Binding this site on a bacterial DUF4258 domain-containing protein means covering hydrophobic and charged side chains together, across helices, strands and loops. The former are best hidden from water, while the latter are costly to bury without a partner. The binder is a nanobody, numbered sequentially along its chain. All structures and outcomes here come from computer prediction, with no laboratory measurement.

Target: MPVAASYLFEVSTPLGFLVRTTASYWALIEEKHPEIAGQQVEVQTCLRSPEQIRQSKQESTVYLFYRSRPPYHLCVIVKRLNDTGFVITCYVTDKIKEGDKIWPTSE

Starting binder: QVQLQESGGGLVEAGGSLRLSCLGSGLFSSLIDLGWFRQAPGKEREFVASILSVGGSTNYADSVKGRFTISRDNAKNTVYLQMSSLKPEDTAVYYCAGGAPDEEVVWGQGTQVTVSS

Computed backbone of the complex, before any changes:
């Protein structure tokens, strides 16, 4: 039983892996982005039910999850490590950054 | 286990410059989000600047934007904060902090910056 961290949340994503964060890491995100404070549910929803997911061209293990928050977007940035991922940061933005859209898939 | 140690603080006149360094030991490469925070006497700790491990994406508090620059040298396991156009309001203890997957956030012990008028 690892005792290094207690997870604040773990959620499934459409990419088939779980994404998690710890309470201390989430507190760091809230300090960086005060507009995210108190918005854990919205972040979890963005991870479970994004409108699109883009893969970073600079780092293939980095994914950007977007969900509309009119007139803006909620962006949750995730780093994947094999079968799990973790939240790097999140913020509200009016822009969808460059990257390759990988979800929804084109059938 | 990662440990962070700040250096470069000191006394500087308003309008002056300082460069803070944050040296990491242990698994420094496991830190994905590194940043600087500061706390002035009697105030809450506040965010200053951060840099992601990948892509070099940076973020700054509005109060320091245009005056402070964060950078990272992975070969030296070091994060820097270049401060310029310093103001007395920048007087604080500056802390380096880093986040890693499945671990608690790591904090340094802090370095004092004092800006005299």
């Amino acid at each position: 039983m690892p005792v290094a961290a207690s997870y604040l949340f773990e959620v499934s994503t459409p990419l088939g892996f779980l994404v998690r964060t710890t309470a201390s890491y989430w507190a760091l995100i809230e300090e960086k982005h005060p507009e995210i404070a108190g918005q854990q549910v919205e972040v979890q929803t963005c991870l479970r039910s994004p409108e699109q997911i883009r893969q970073s061209k600079q780092e293939s293990t980095v994914y950007l999850f977007y969900r509309s928050r009119p007139p803006y977007h909620l962006c949750v940035i995730v780093k994947r490590l094999n079968d799990t991922g973790f939240v790097i940061t999140c913020y509200v933005t009016d822009k969808i950054k460059e990257g390759d859209k990988i979800w929804p898939t084109s059938e | 286990q990662v440990q962070l140690q700040e250096s470069g603080g000191g006394l500087v006149e308003a309008g002056g410059s300082l460069r803070l360094s944050c040296l990491g030991s242990g698994l420094f490469s496991s830190l994905i989000d590194l940043g600087w925070f500061r706390q002035a006497p009697g105030k809450e700790r506040e965010f200053v600047a951060s840099i992601l491990s990948v892509g070099g994406s940076t973020n700054y508090a509005d109060s320091v934007k245009g005056r402070f620059t964060i950078s990272r040298d992975n070969a030296k396991n070091t994060v820097y904060l270049q401060m310029s156009s310093l103001k007395p309001e920048d007087t604080a203890v500056y802390y380096c902090a880093g986040g890693a997957p499945d671990e608690e956030v790591v904090w340094g012990q802090g370095t004092q910056v004092t800006v005299s008028s």

Initially, the binder's I32 and P101 cover hydrophobic strand residues of the target, while F37, V105 and W107 surround the target's helical L28. The binder's D33, R45 and D102 form salt bridges with the target's K32, E31 and R20, respectively.

## Positions 99 and 102

What do G to A at position 99 and D to G at position 102, both in CDR3, do? Together they are predicted to be harmless, with no clear gain, so the starting design stays. A99 rests against the target's Y25, while G102 gives up the hydrogen bond to its Y7 and the salt bridge to its R20. Either these bonds are dispensable or alanine compensates.

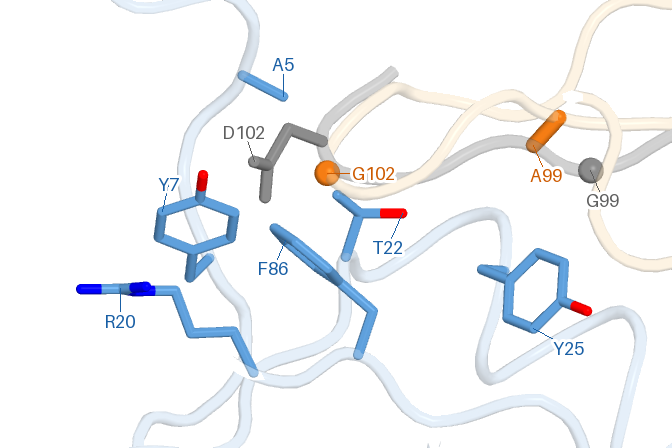
D to G at position 102 and G to A at position 99 near the target's Y7, R20 and Y25, with old side chains gray, new ones orange and target residues blue. The close-ups each come from a single predicted structure, whose polar contacts are dashed; the text counts only contacts that most of the models share.

## Positions 33 and 102

How do D to E at position 33, in CDR1, and D to F at position 102 fare? The calculation disfavors them. Both aspartates made salt bridges: one replacement lengthens the acid and the other removes it. With no reliable pose, neither can be singled out.

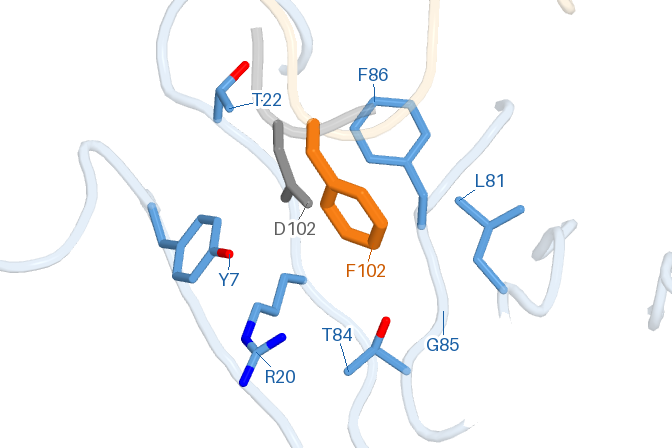
D to F at position 102, near the target's Y7, R20 and F86.

## Positions 32 and 103

What about I to L at position 32, in CDR1, with E to Q at position 103, in CDR3? This variant is predicted to strengthen binding and becomes the best design so far. L32 keeps contact with the target's I88 and trades its F86 for K79. Q103 sheds a charge at the interface's edge, only grazing the target's T22. Either could contribute.

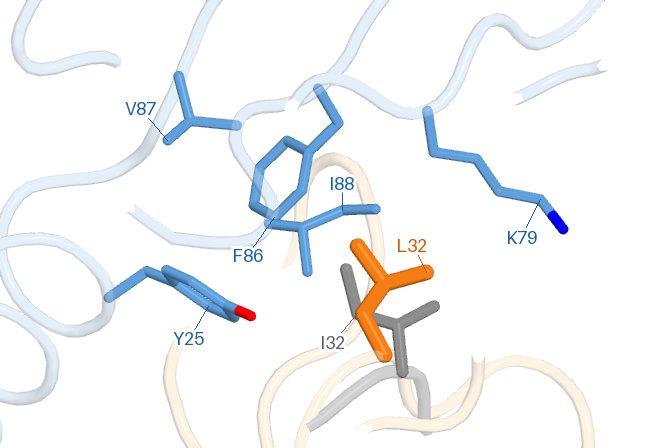
I to L at position 32, near the target's K79, F86 and I88.

## Positions 54 and 100

Is there room for V to L at position 54, in CDR2, and A to M at position 100, in CDR3? The pair is predicted to destabilize the complex and is dropped. L54 leaves the target's E59 and V62 for Q58, M100 adds little contact, and the salt bridge to the target's R20 disappears. The longer side chains may shift the fit.

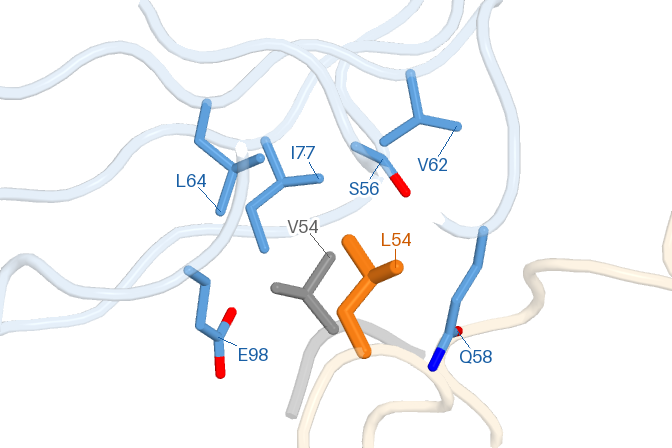
V to L at position 54 near the target's Q58 and V62, with the old binder overlaid on the new pose.

## Positions 32 and 102

What follows from L to N at position 32 and D to W at position 102? The variant is far less likely to bind, by the model, and is discarded. No dependable pose emerges. Asparagine may suit the target's hydrophobic I88 poorly, and tryptophan cannot form the salt bridge to its R20.

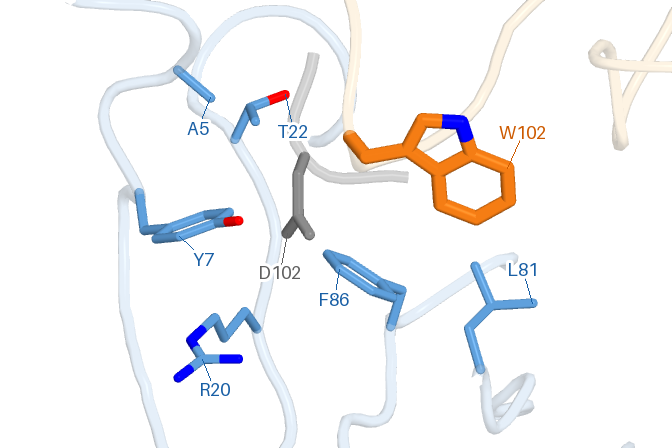
D to W at position 102, near the target's Y7, R20 and F86.

## Positions 56 and 59

How does CDR2 take G to R at position 56 and N to D at position 59? The calculation favors this variant, making it the best design so far. R56 has no consistent target contact. D59 only brushes the target's K32 and H33, though its negative charge may complement the lysine. The binder's S50 gains a hydrogen bond to that lysine, and L52 meets the target's I88, so the benefit may be indirect.

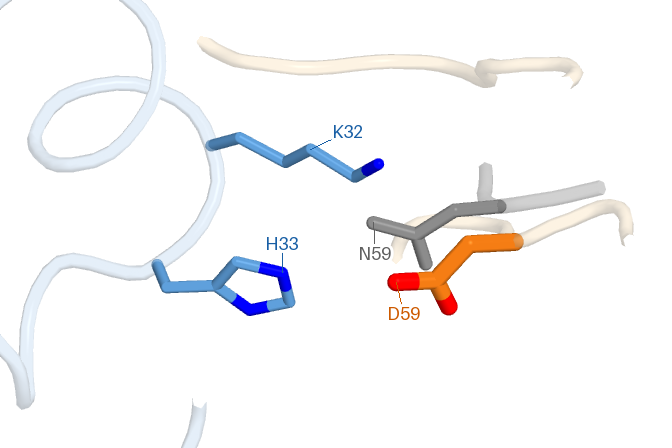
N to D at position 59, near the target's K32 and H33.

## Positions 57 and 99

What happens with S to Q at position 57, in CDR2, and G to L at position 99? They are predicted to weaken binding greatly and are not kept. S57 only skimmed the target's K97, and G99 its Y25 and L28. Leucine may crowd that helix, but the pose is too uncertain to tell.

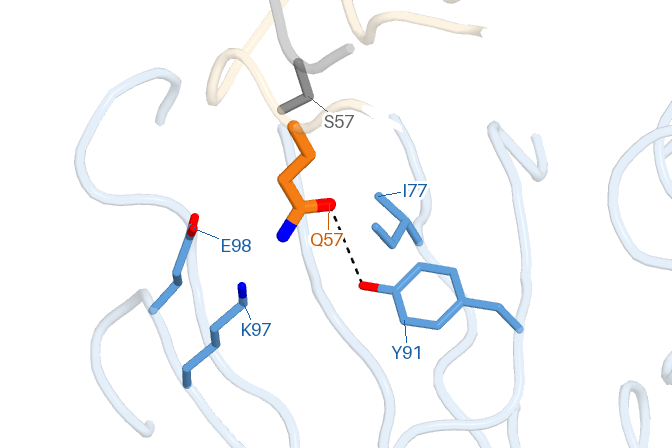
S to Q at position 57, near the target's K97 and E98.

## Positions 33 and 99

And D to Q at position 33 with G to W at position 99? The calculation strongly disfavors the pair, which is set aside without a trustworthy pose. Glutamine removes the charge paired with the target's K32, and tryptophan may be too bulky beside its Y25 and L28.

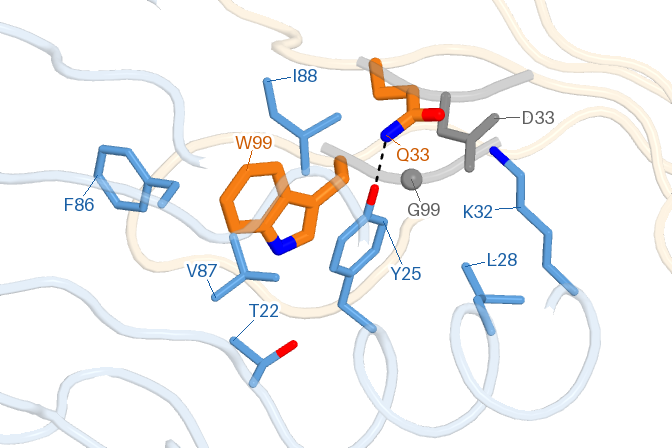
D to Q at position 33 and G to W at position 99, near the target's Y25, L28 and K32.

## Positions 32 and 99

How do L to Q at position 32 and G to T at position 99 compare? They are predicted to be very harmful and are left behind. Again the model cannot place the binder reliably. A polar amide replaces the leucine touching the target's F86, and even threonine's small branch may crowd position 99.

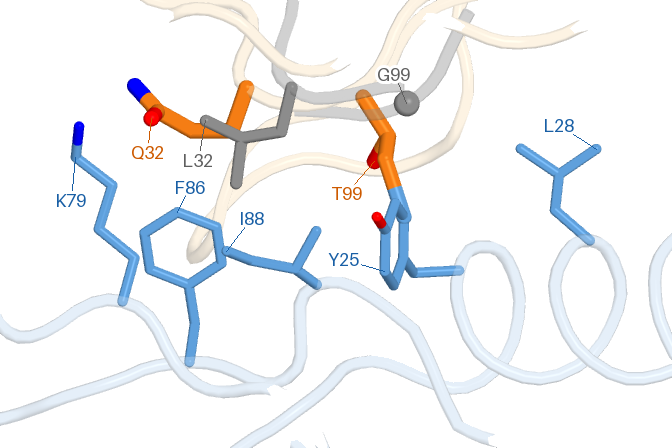
L to Q at position 32 and G to T at position 99, near the target's Y25, L28 and F86.

## Positions 32 and 55

What comes of L to I at position 32, restoring the original residue, with G to S at position 55, in CDR2? Predicted binding weakens sharply, so neither is kept. I32 contacts the target's Y25 and I88 instead of F86, S55 grazes its Q58, and the binder's V54 loses the target's E59. These modest shifts do not explain so large a drop.

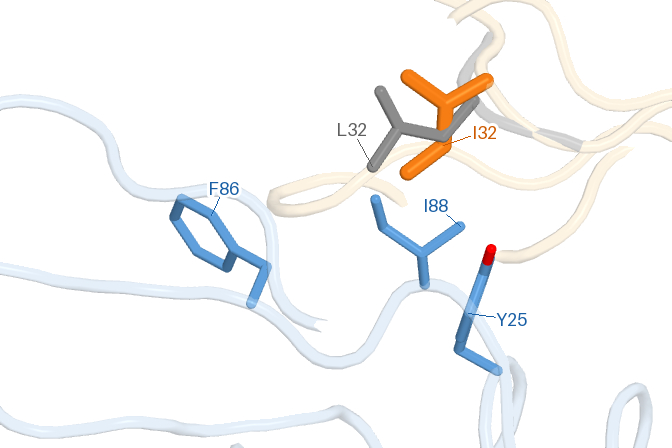
L to I at position 32, near the target's Y25, F86 and I88.

## Positions 55 and 102

What is the effect of G to Q at position 55 and D to F at position 102? The variant is less likely to bind, by the model, and is passed over. Q55 makes only glancing contacts, including the target's V62. F102 lies against the target's P2, Y7, L81 and F86 but forfeits the R20 salt bridge. More hydrophobic contact need not mean a better prediction.

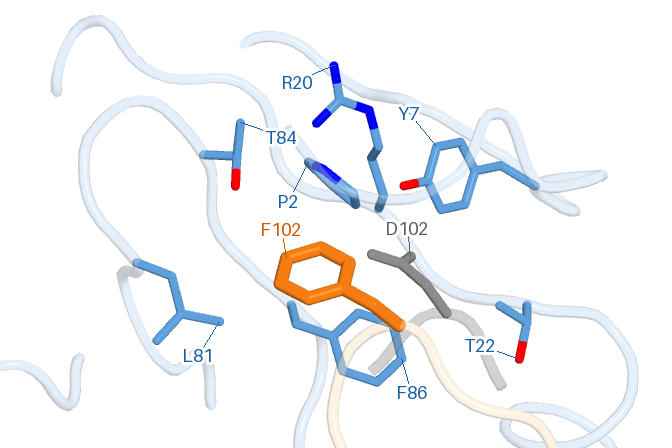
D to F at position 102, near the target's P2, Y7, R20, L81 and F86.

## Positions 55 and 105

What about G to L at position 55 with V to S at position 105, in CDR3? They are predicted to stabilize the complex, and this becomes the best design so far. Where glycine only skimmed the target's Q58 and E59, L55 covers its hydrophobic V62 and I77. S105 keeps valine's contacts with the target's S24 and L28 and adds a hydrogen bond to the S24 backbone. Both plausibly help.

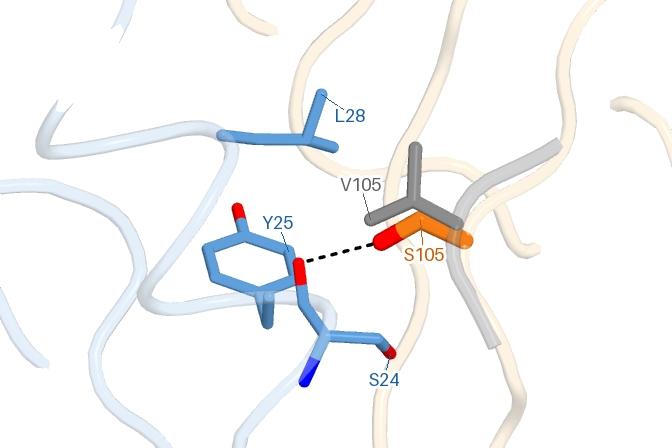
V to S at position 105, near the target's S24, Y25 and L28.

## Positions 50 and 105

How do S to A at position 50, in CDR2, and S to P at position 105 fare? They are predicted to destabilize the complex severely, and both serines stay. A50 loses the hydrogen bond to the target's K32. P105, lacking both a hydroxyl and a backbone NH, loses those to the target's S24. These losses probably matter, though several hydrophobic contacts also vanish.

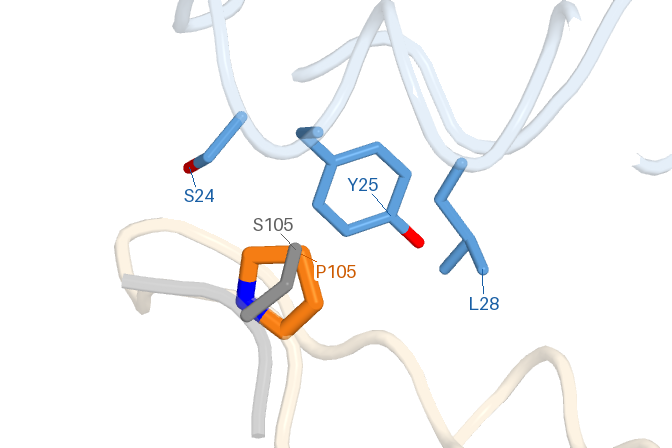
S to P at position 105, near the target's S24, Y25 and L28.

## Positions 32 and 99 again

What do L to Y at position 32 and G to F at position 99 bring? The calculation heavily disfavors them, and they are dropped. F99 presses against the target's Y25 and L28, but Y32 exchanges leucine's contacts with the target's Y25, F86 and I88 for K79. The binder's L52 and P101 also lose contacts, suggesting that the rings disturb neighboring packing.

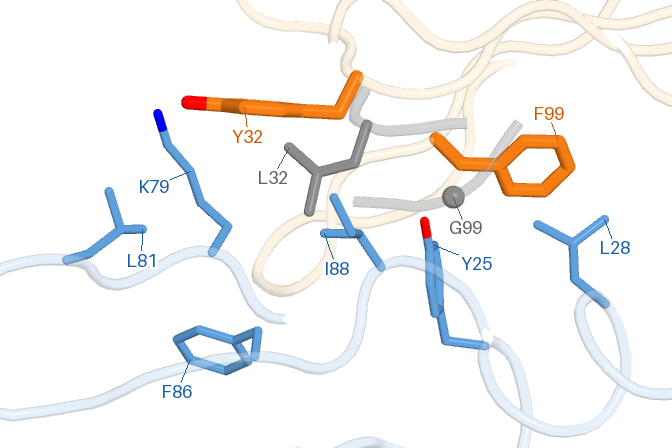
L to Y at position 32 and G to F at position 99, near the target's Y25, L28, K79 and I88.

## Positions 54 and 101

What changes with V to Y at position 54 and P to V at position 101, in CDR3? The pair is predicted to be harmful and is not adopted. Y54 retains the target's E59 and V62 and adds K79, while V101 retains its L81 and F86. The binder's L52 slips from the target's I88 to T89. Contacts explain little here, though proline's rigidity may matter.

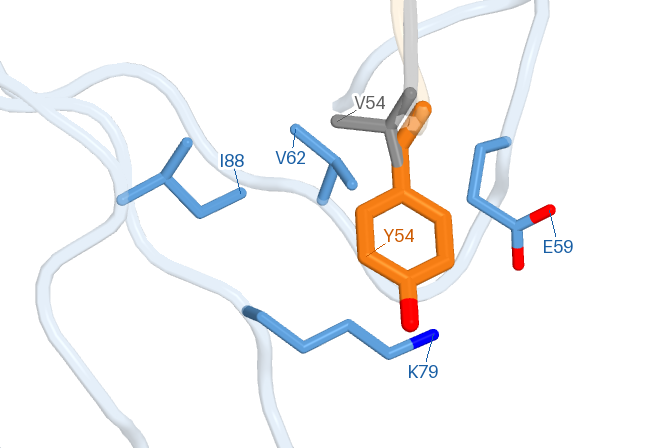
V to Y at position 54, near the target's E59, V62 and K79.

## Positions 98 and 101

What does CDR3 make of G to L at position 98 and P to A at position 101? The variant is much less likely to bind, by the model, and is discarded. L98, like glycine, merely grazes the target's L28. A101 keeps the target's F86 but loses L81, and the binder's L55 loses the target's V62. A changed loop shape may be responsible.

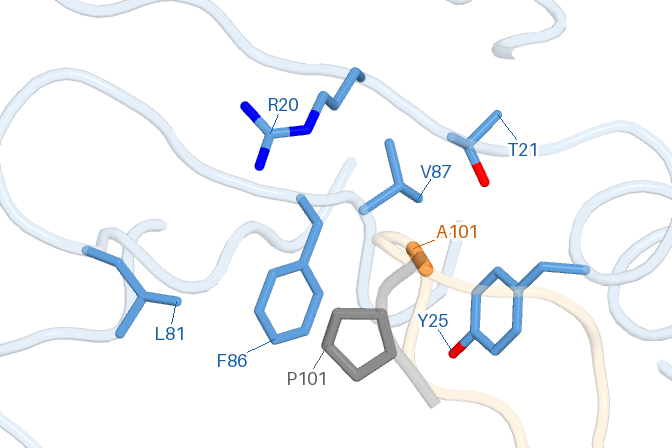
P to A at position 101, near the target's L81 and F86.

## The overall best design

The best design carries L32, L55, R56, D59, Q103 and S105. The calculation favors it far above the start and models its interface with confidence.

Final binder: QVQLQESGGGLVEAGGSLRLSCLGSGLFSSLLDLGWFRQAPGKEREFVASILSVLRSTDYADSVKGRFTISRDNAKNTVYLQMSSLKPEDTAVYYCAGGAPDQESVWGQGTQVTVSS

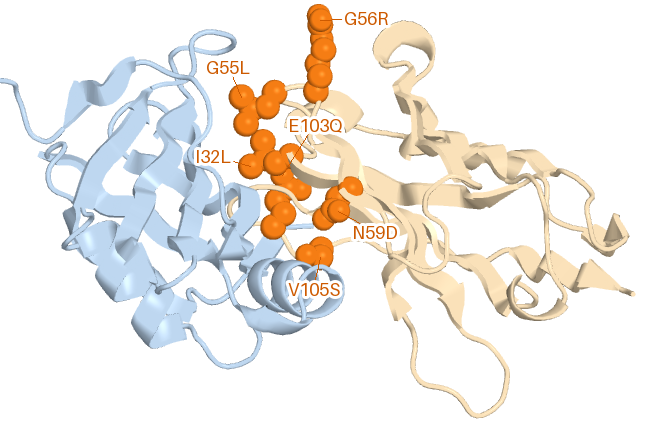
The final complex, with the target pale blue, the binder pale orange and the replaced side chains as orange spheres.

## What this target wants

The predictions favor moderately sized hydrophobic side chains over the target's strands: L32 against F86 and I88, L52 against I88, V54 and L55 around V62 and I77, and P101 against L81 and F86. The binder's framework F37 and W107 cover the target's L28.

They also favor matched polar partners: D33, S50 and D59 around the target's K32, R45 opposite its E31, and S105 hydrogen bonded to its S24. The binder's D102 pairs with the target's R20, although glycine there is tolerated alongside A99.

The calculation disfavors variants with anything larger than alanine at position 99, polar or aromatic residues at 32, larger residues at 54, polar ones at 55, rings at 102, or replacements for D33 or P101. Because replacements always come in pairs, these preferences for individual positions remain inferences.